# Substitutions in a minibinder designed against a DUF4313 domain

The target was a DUF4313 domain-containing protein from Oscillibacter, of which the sequence used may represent a single domain. The site spanned strands, loops and helices, combining exposed backbone and tyrosines with a largely nonpolar helical face. The binder was a helical protein of 94 residues.

Target sequence: MKKQWTNFPGLHDEHIVSLHKEAYLNNQRLAVEVVAHEGGAEVPYALVTRNFSDEPISGPACSFFDSNNYGYILEWMLREGICTLTGNFVASGYCVYPEVEFDLALLQEGDAGSRAAPALAVLAGQDMLPPG

Starting binder sequence: NRREQAEYNRRIARLVARLLVDPGDAAAREELYATYRERGAPVPPPQSSAEIARKRAALAGLSRRELATVLVELSRQGNFPGVELVLEELRRRQ

A model of the two together, with the target as the first chain:
Amino acid sequence: MKKQWTNFPGLHDEHIVSLHKEAYLNNQRLAVEVVAHEGGAEVPYALVTRNFSDEPISGPACSFFDSNNYGYILEWMLREGICTLTGNFVASGYCVYPEVEFDLALLQEGDAGSRAAPALAVLAGQDMLPPG
Amino acid sequence: NRREQAEYNRRIARLVARLLVDPGDAAAREELYATYRERGAPVPPPQSSAEIARKRAALAGLSRRELATVLVELSRQGNFPGVELVLEELRRRQ
Repeated sequence: MKKQWTNFPGLHDEHIVSLHKEAYLNNQRLAVEVVAHEGGAEVPYALVTRNFSDEPISGPACSFFDSNNYGYILEWMLREGICTLTGNFVASGYCVYPEVEFDLALLQEGDAGSRAAPALAVLAGQDMLPPG
Repeated sequence: NRREQAEYNRRIARLVARLLVDPGDAAAREELYATYRERGAPVPPPQSSAEIARKRAALAGLSRRELATVLVELSRQGNFPGVELVLEELRRRQ
């Protein structure tokens, strides 16, 4: 089932977003990306999950949310019923990253985006973002 | 606050969209760096040639869509050396 939203808080009202599920290559965990639709093209907006590989995950529909950068997106997804909190979390640095369970029926299949996450790990090496 | 984070993320996304169309857009690149610097973030350390080579290899295998995702996330992190490598790869493919 394809799902699109016009009320996404990261863009103005006229934009449409979809949510794409992908998998991290190293452990096949769920990765989720917000994709904006502009002029008939799909433009990546935000990779909202984090892959804390050393931390256990509750199931295949679960992932840790990057609430440090995208907390307002998490709030929106909870309101829309896109995901629910599992009660688990990872504390890393000054931030808490909650585990969520996604409603997979609301996600679209992504392209080969799982290679983006390994490449980000190589390029960043470490988290360069300021505390949020 | 959340409003400030959303506005920052929106500004970065718009600049990245311009750079995806034209990776040589110097005005977009300078605005991207200025937007990050306004937050008072630290300057990243220099890289060795071995690190640069490894990073180039990781990017060379990516699709344009994957490069776009990497560019957005690195830009929000203020990882300017990484951003430059992505833009270099995008220019190489033109």

All structures and effects described here were computed, not measured experimentally. A script chose the substitutions, and each variant was compared with the template, the best design up to that point. Substituted positions always belong to the binder.

## R to D at position 54, T to V at position 69

R54 rested against target V122, while T69 hydrogen-bonded to target E33 and touched L47 and A116. The prediction was that these substitutions greatly weakened binding. D54 only grazed V122, and V69 met target P44 and A116. Valine resembles threonine in shape but lacks its hydroxyl, so losing the bond to E33 probably contributed.

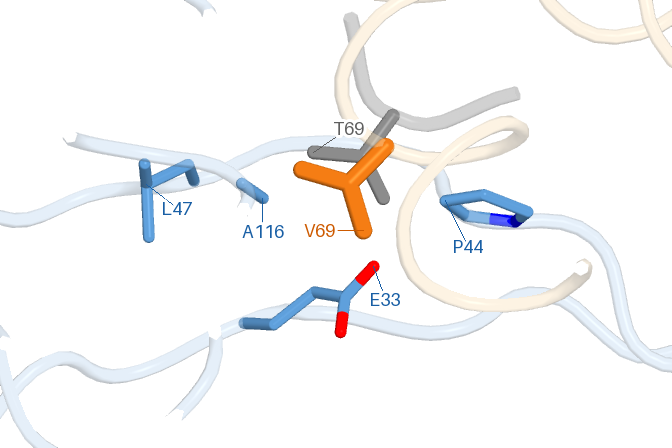
T to V at position 69, with the old side chain gray, the new one orange, and target E33, P44, L47 and A116 blue. In every panel, a dashed line is a polar contact in that particular model; the text counts only contacts that most of the models share.

## S to A at position 63, V to Y at position 72

S63 had no lasting target contact, and binder V72 grazed target P44 and Y45. Modelling indicated that this pair severely hurt binding. No reliable complex emerged, perhaps because tyrosine was too bulky beside the target strand.

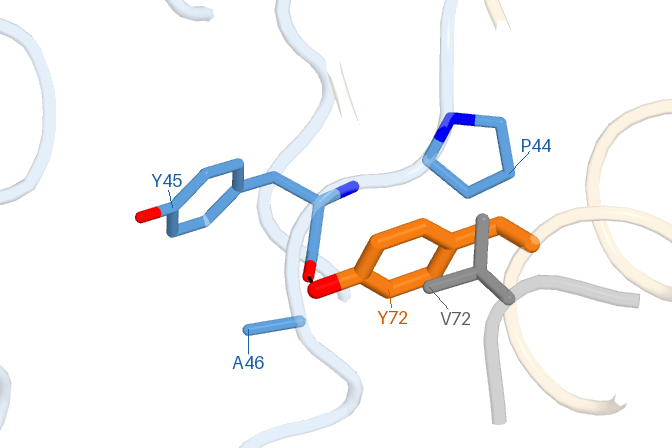
V to Y at position 72, with target P44, Y45 and A46.

## R to K at position 14, E to Y at position 73

R14 brushed target H12. E73 hydrogen-bonded to target Y70 and the L47 backbone, and touched L120. With K14 and Y73, the binder was expected to bind less tightly. K14 formed a salt bridge with target D13, and Y73 lay against target L120 and L129, but these contacts apparently did not compensate for the glutamate's hydrogen bonds.

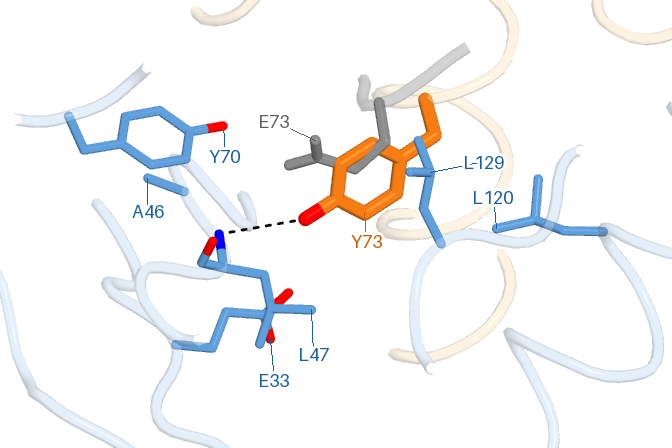
E to Y at position 73, with target L47, Y70, L120 and L129.

## G to P at position 61, N to Q at position 79

The G61 backbone hydrogen-bonded to target R115, and N79 to the backbone of target L123. These substitutions were predicted to leave binding about unchanged, and the template was retained. P61 preserved the backbone bond while Q79 lost steady contact, suggesting that the bond from position 79 was dispensable.

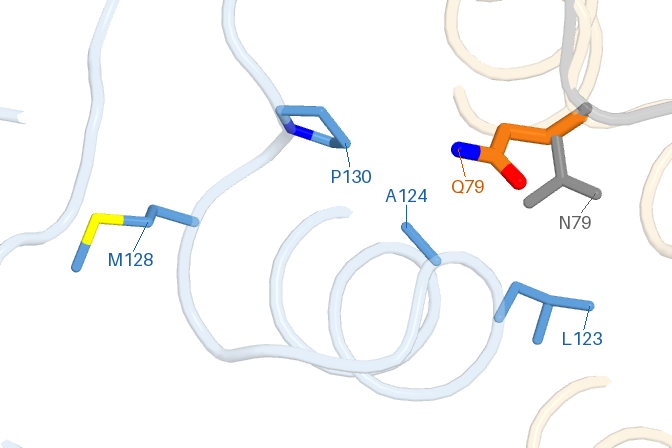
N to Q at position 79, with target L123 and A124.

## E to I at position 73, R to W at position 76

E73 and R76 both hydrogen-bonded to target Y70, and to the backbone of target L47 and Y45, respectively. In the model, this pair hurt binding badly. No dependable pose was found, plausibly because hydrophobic replacements could not reproduce that polar network.

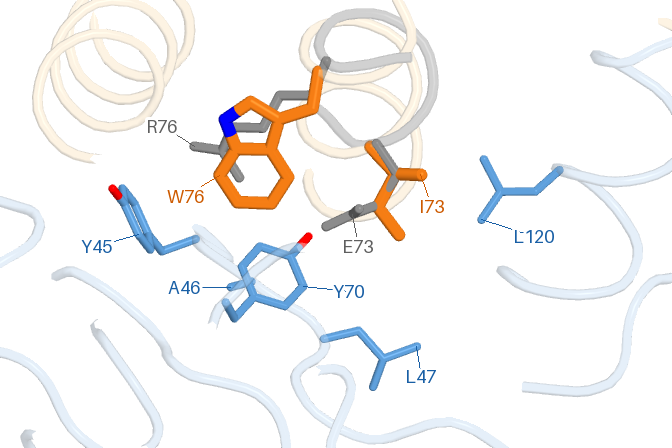
E to I at position 73 and R to W at position 76, with target Y45, L47 and Y70.

## R to H at position 39, E to R at position 73

R39 made no steady target contact, whereas E73 engaged target L47, Y70 and L120. With H39 and R73, binding was expected to be far weaker. The binder's placement was uncertain. Arginine reverses the charge and donates hydrogen bonds where glutamate accepted them, a likely mismatch.

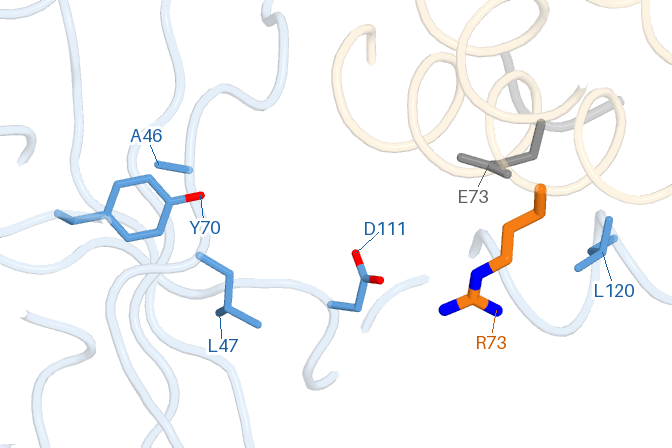
E to R at position 73, with target L47, Y70 and L120.

## K to H at position 55, A to I at position 58

K55 touched target V122 and L123 and hydrogen-bonded to the L123 backbone; A58 touched V122. The prediction was that these substitutions strengthened binding, and the variant became the template. H55 kept only the packing against L123, while I58 reached target A119, V122 and L129. Fuller coverage of this nonpolar face probably helped, although neither substitution was tested alone.

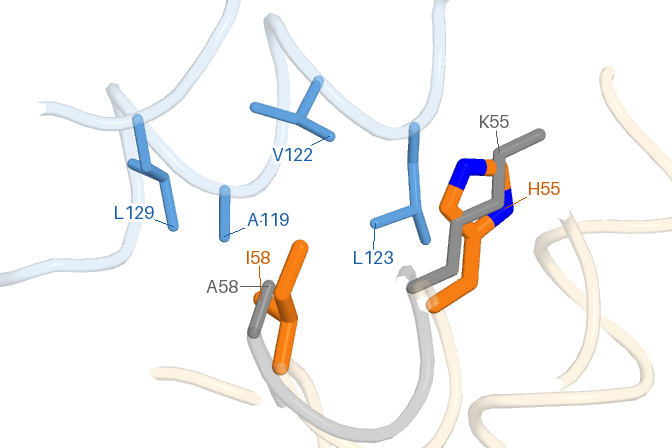
K to H at position 55 and A to I at position 58, with target A119, V122, L123 and L129.

## N to Q at position 9, R to L at position 76

N9 hydrogen-bonded to target Y72 and the N69 backbone, and R76 to target Y70 and the Y45 backbone. Computed binding suffered greatly from this pair. No credible pose resulted. Leucine cannot make arginine's hydrogen bonds, and the longer glutamine may have misplaced its amide.

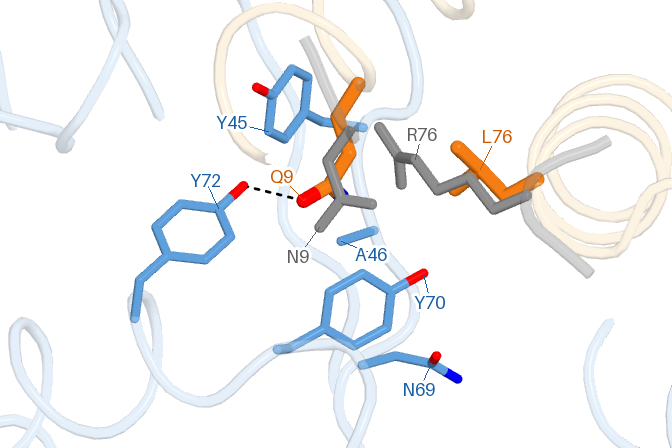
N to Q at position 9 and R to L at position 76, with target Y45, N69, Y70 and Y72.

## E to L at position 66, E to G at position 73

E66 lay against target R115 and A116, bonding to the R115 backbone, but sat near the like-charged target D111. E73 bridged target L47 and Y70. With L66 and G73, the binder was expected to bind far less tightly. The complex could not be placed reliably; losing both carboxylates presumably outweighed any relief of repulsion.

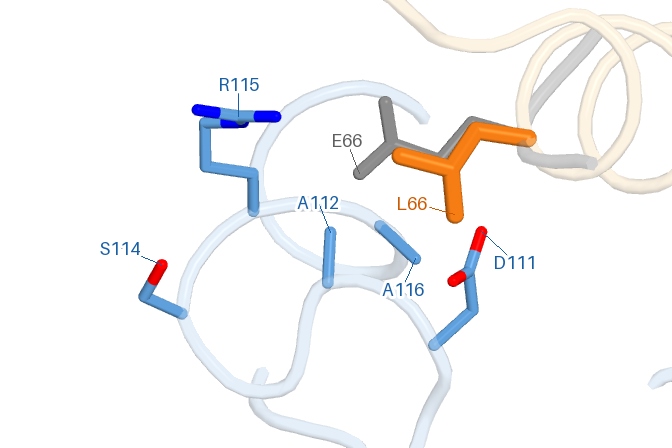
E to L at position 66, with target D111, R115 and A116.

## N to Y at position 9, E to I at position 73

N9 hydrogen-bonded to target N69 and Y72, and E73 to target L47 and Y70. These substitutions were predicted to weaken binding sharply. Y9 met target Y45, and I73 retained only target L120. Despite gains elsewhere, including a salt bridge from binder R14 to target E38, packing seemed a poor replacement for the original hydrogen bonds.

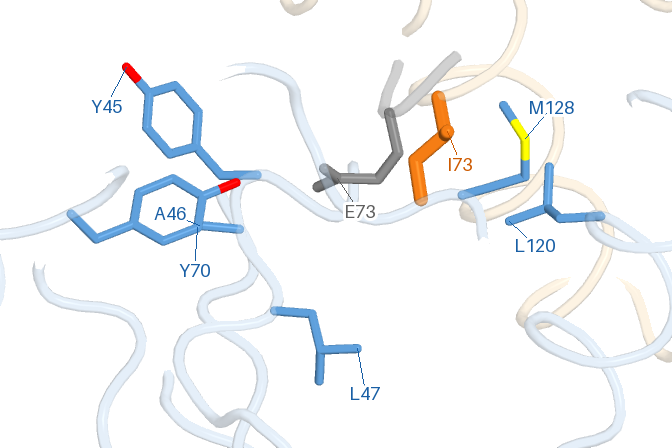
E to I at position 73, with target L47, Y70 and L120.

## Q to E at position 5, E to L at position 73

Q5 leaned on target N69, and E73 bonded to target L47 and Y70. Modelling showed this pair hurting binding severely. No trustworthy pose emerged, possibly because leucine left the glutamate's polar partners unsatisfied.

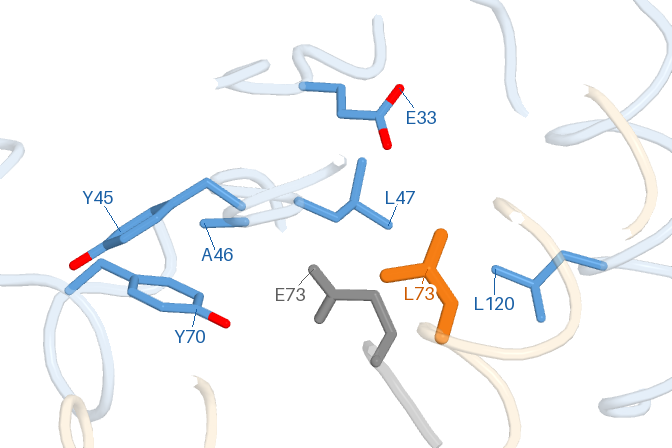
E to L at position 73, with target L47, Y70 and L120.

## A to I at position 6, E to L at position 73

A6 sat against target Y72, and E73 between target L47, Y70 and L120. With I6 and L73, much weaker binding was expected. The pose was again unresolved. The shared L73 was the simplest explanation, although I6 may also have crowded the tyrosine.

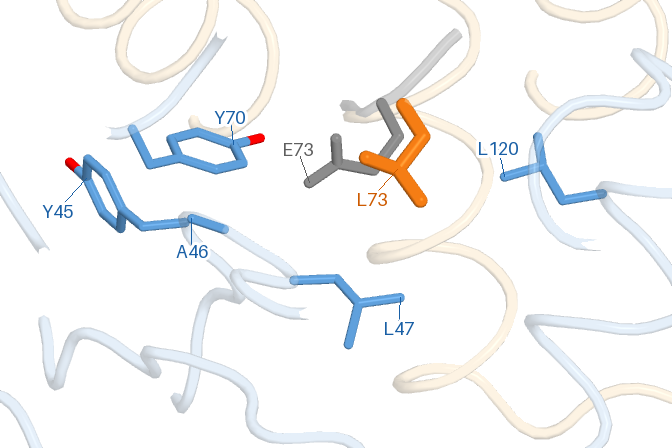
E to L at position 73, with target Y45, L47, Y70 and L120.

## L to K at position 62, E to D at position 73

L62 touched target R115 and A119, and E73 reached target L47 and Y70. The prediction was that these substitutions greatly weakened binding. No reliable complex formed in the model. Aspartate may have been too short, and lysine may have been repelled by R115.

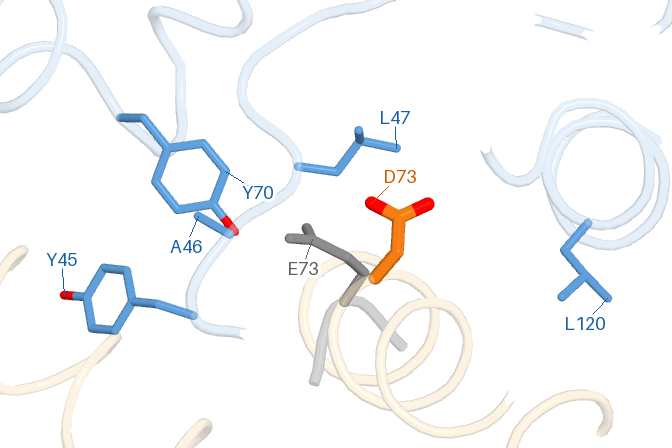
E to D at position 73, with target L47, Y70 and L120.

## R to A at position 10, V to P at position 72

R10 touched target H12 and hydrogen-bonded to the backbone of target P9; binder V72 skimmed target Y45. This pair substantially hurt computed binding. A10 only grazed target G10 and Y45, and P72 only P44 and Y45. Besides the loss of arginine's contacts, proline may have distorted helix 4, which carried much of the interface.

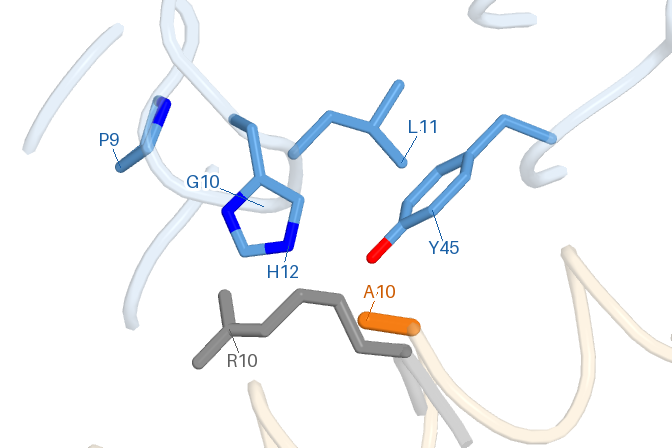
R to A at position 10, with target P9, G10, H12 and Y45.

## A to S at position 6, E to I at position 66

A6 touched target Y72, and E66 engaged target R115 and A116. With S6 and I66, the binder was expected to bind much less tightly. S6 kept Y72 and bonded to the target P9 backbone, while I66 met target A116 and A119. The bond to R115 vanished and binder T69 and V70 left A116, suggesting that helix 4 sat less well.

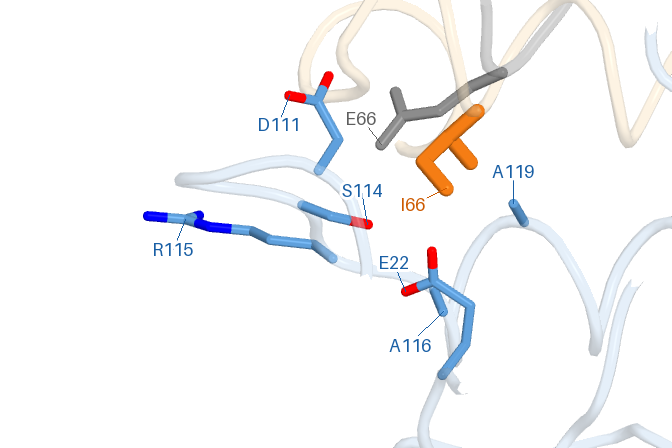
E to I at position 66, with target R115, A116 and A119.

## R to T at position 54, N to Y at position 79

R54 brushed target V122 and L129, and N79 bonded to the target L123 backbone. These substitutions were predicted to weaken binding. T54 had no steady contact, and Y79 lay on target A124. Since the bond from position 79 had seemed dispensable, tyrosine's bulk or the shorter residue at 54 may have been responsible.

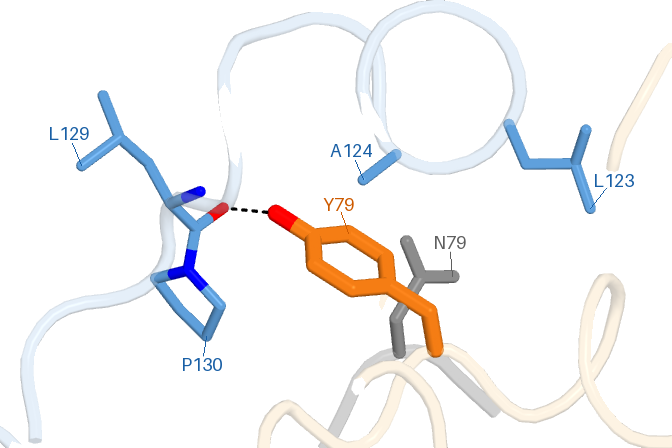
N to Y at position 79, with target L123 and A124.

## I to E at position 58, L to A at position 74

I58 covered target A119, V122 and L129, and L74 covered target L120 and L123. In the model, this pair hurt binding. E58 scarcely reached V122 and A74 lost steady contact, consistent with this face preferring sizeable nonpolar partners.

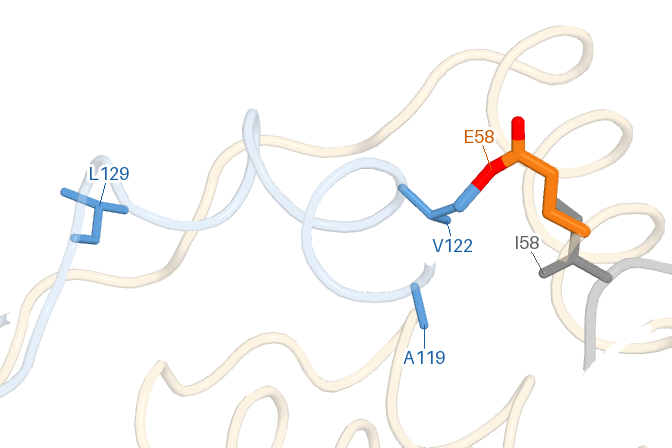
I to E at position 58, with target A119, V122 and L129.

## E to D at position 73, Q to H at position 77

E73 bonded to target L47 and Y70, while Q77 grazed target L120 and A124. With D73 and H77, far weaker binding was expected. D73 touched L120 and bonded to target Q126, and H77 bonded to target D66 and N69. The original bonds were lost, suggesting that glutamate's length mattered as well as its charge.

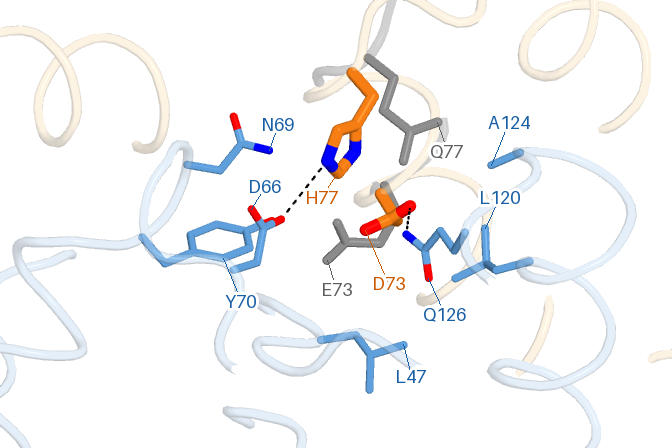
E to D at position 73 and Q to H at position 77, with target L47, D66, N69, Y70 and Q126.

## A to G at position 68, G to N at position 82

A68 rested on target P44, and G82 barely reached target L123. The prediction was that these substitutions strengthened binding, and the variant became the template. G68 only brushed P44, but N82 lay against L123 and hydrogen-bonded to its backbone. Binder I58 also gained contact with L123, and V70 with target L120. A closer fit to this helix probably helped, though the two effects were not separated.

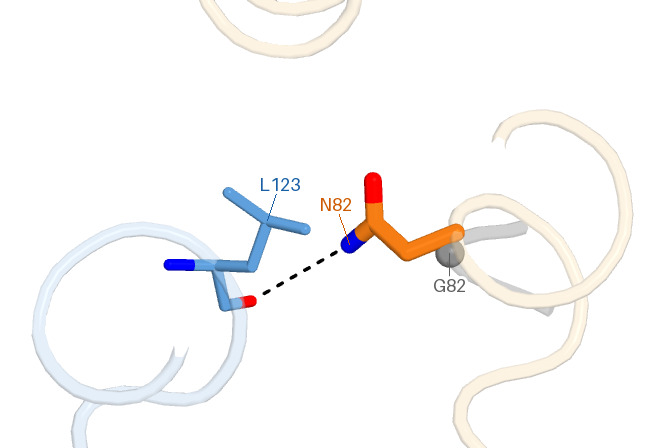
G to N at position 82, with target L123.

## The final design

The last variant was the best overall, carrying H55, I58, G68 and N82. Its interface was modelled with confidence, and it was predicted to bind far better than the starting design.

Final binder sequence: NRREQAEYNRRIARLVARLLVDPGDAAAREELYATYRERGAPVPPPQSSAEIARHRAILAGLSRRELGTVLVELSRQGNFPNVELVLEELRRRQ

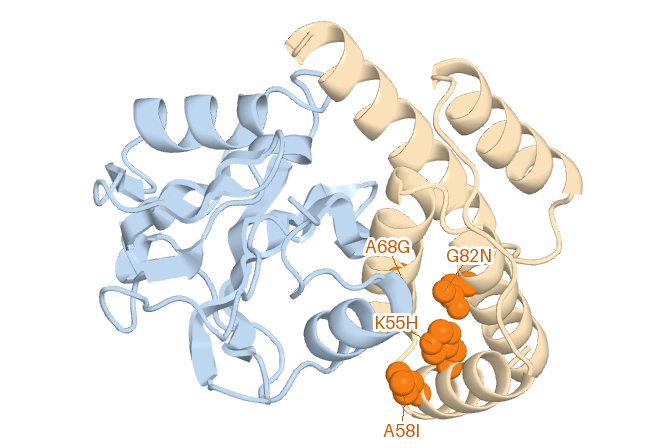
The final complex, with the target pale blue, the binder pale orange and side chains differing from the start as orange spheres.

## What the target wanted from a binder

Because substitutions came in pairs, individual preferences remained inferences. The predictions most consistently favored glutamate at binder position 73, long enough to hydrogen-bond to target Y70 and the L47 backbone; every variant replacing it fared worse. They also favored keeping the other polar anchors: R76 for target Y45 and Y70, T69 for E33, E66 for R115, and N9 for N69 and Y72. Binder R2 and R65 supplied salt bridges to target E75 and to E33 and E42, respectively, but were never varied.

Along the target helix bearing A119, L120, V122 and L123, the predictions favored aliphatic side chains at binder positions 58 and 74, supported by L59 and V70, with H55 against L123 and N82 bonding to its backbone. They disfavored hydrophobic replacements for the polar anchors, charge or truncation at the nonpolar face, and tyrosine or proline at binder position 72.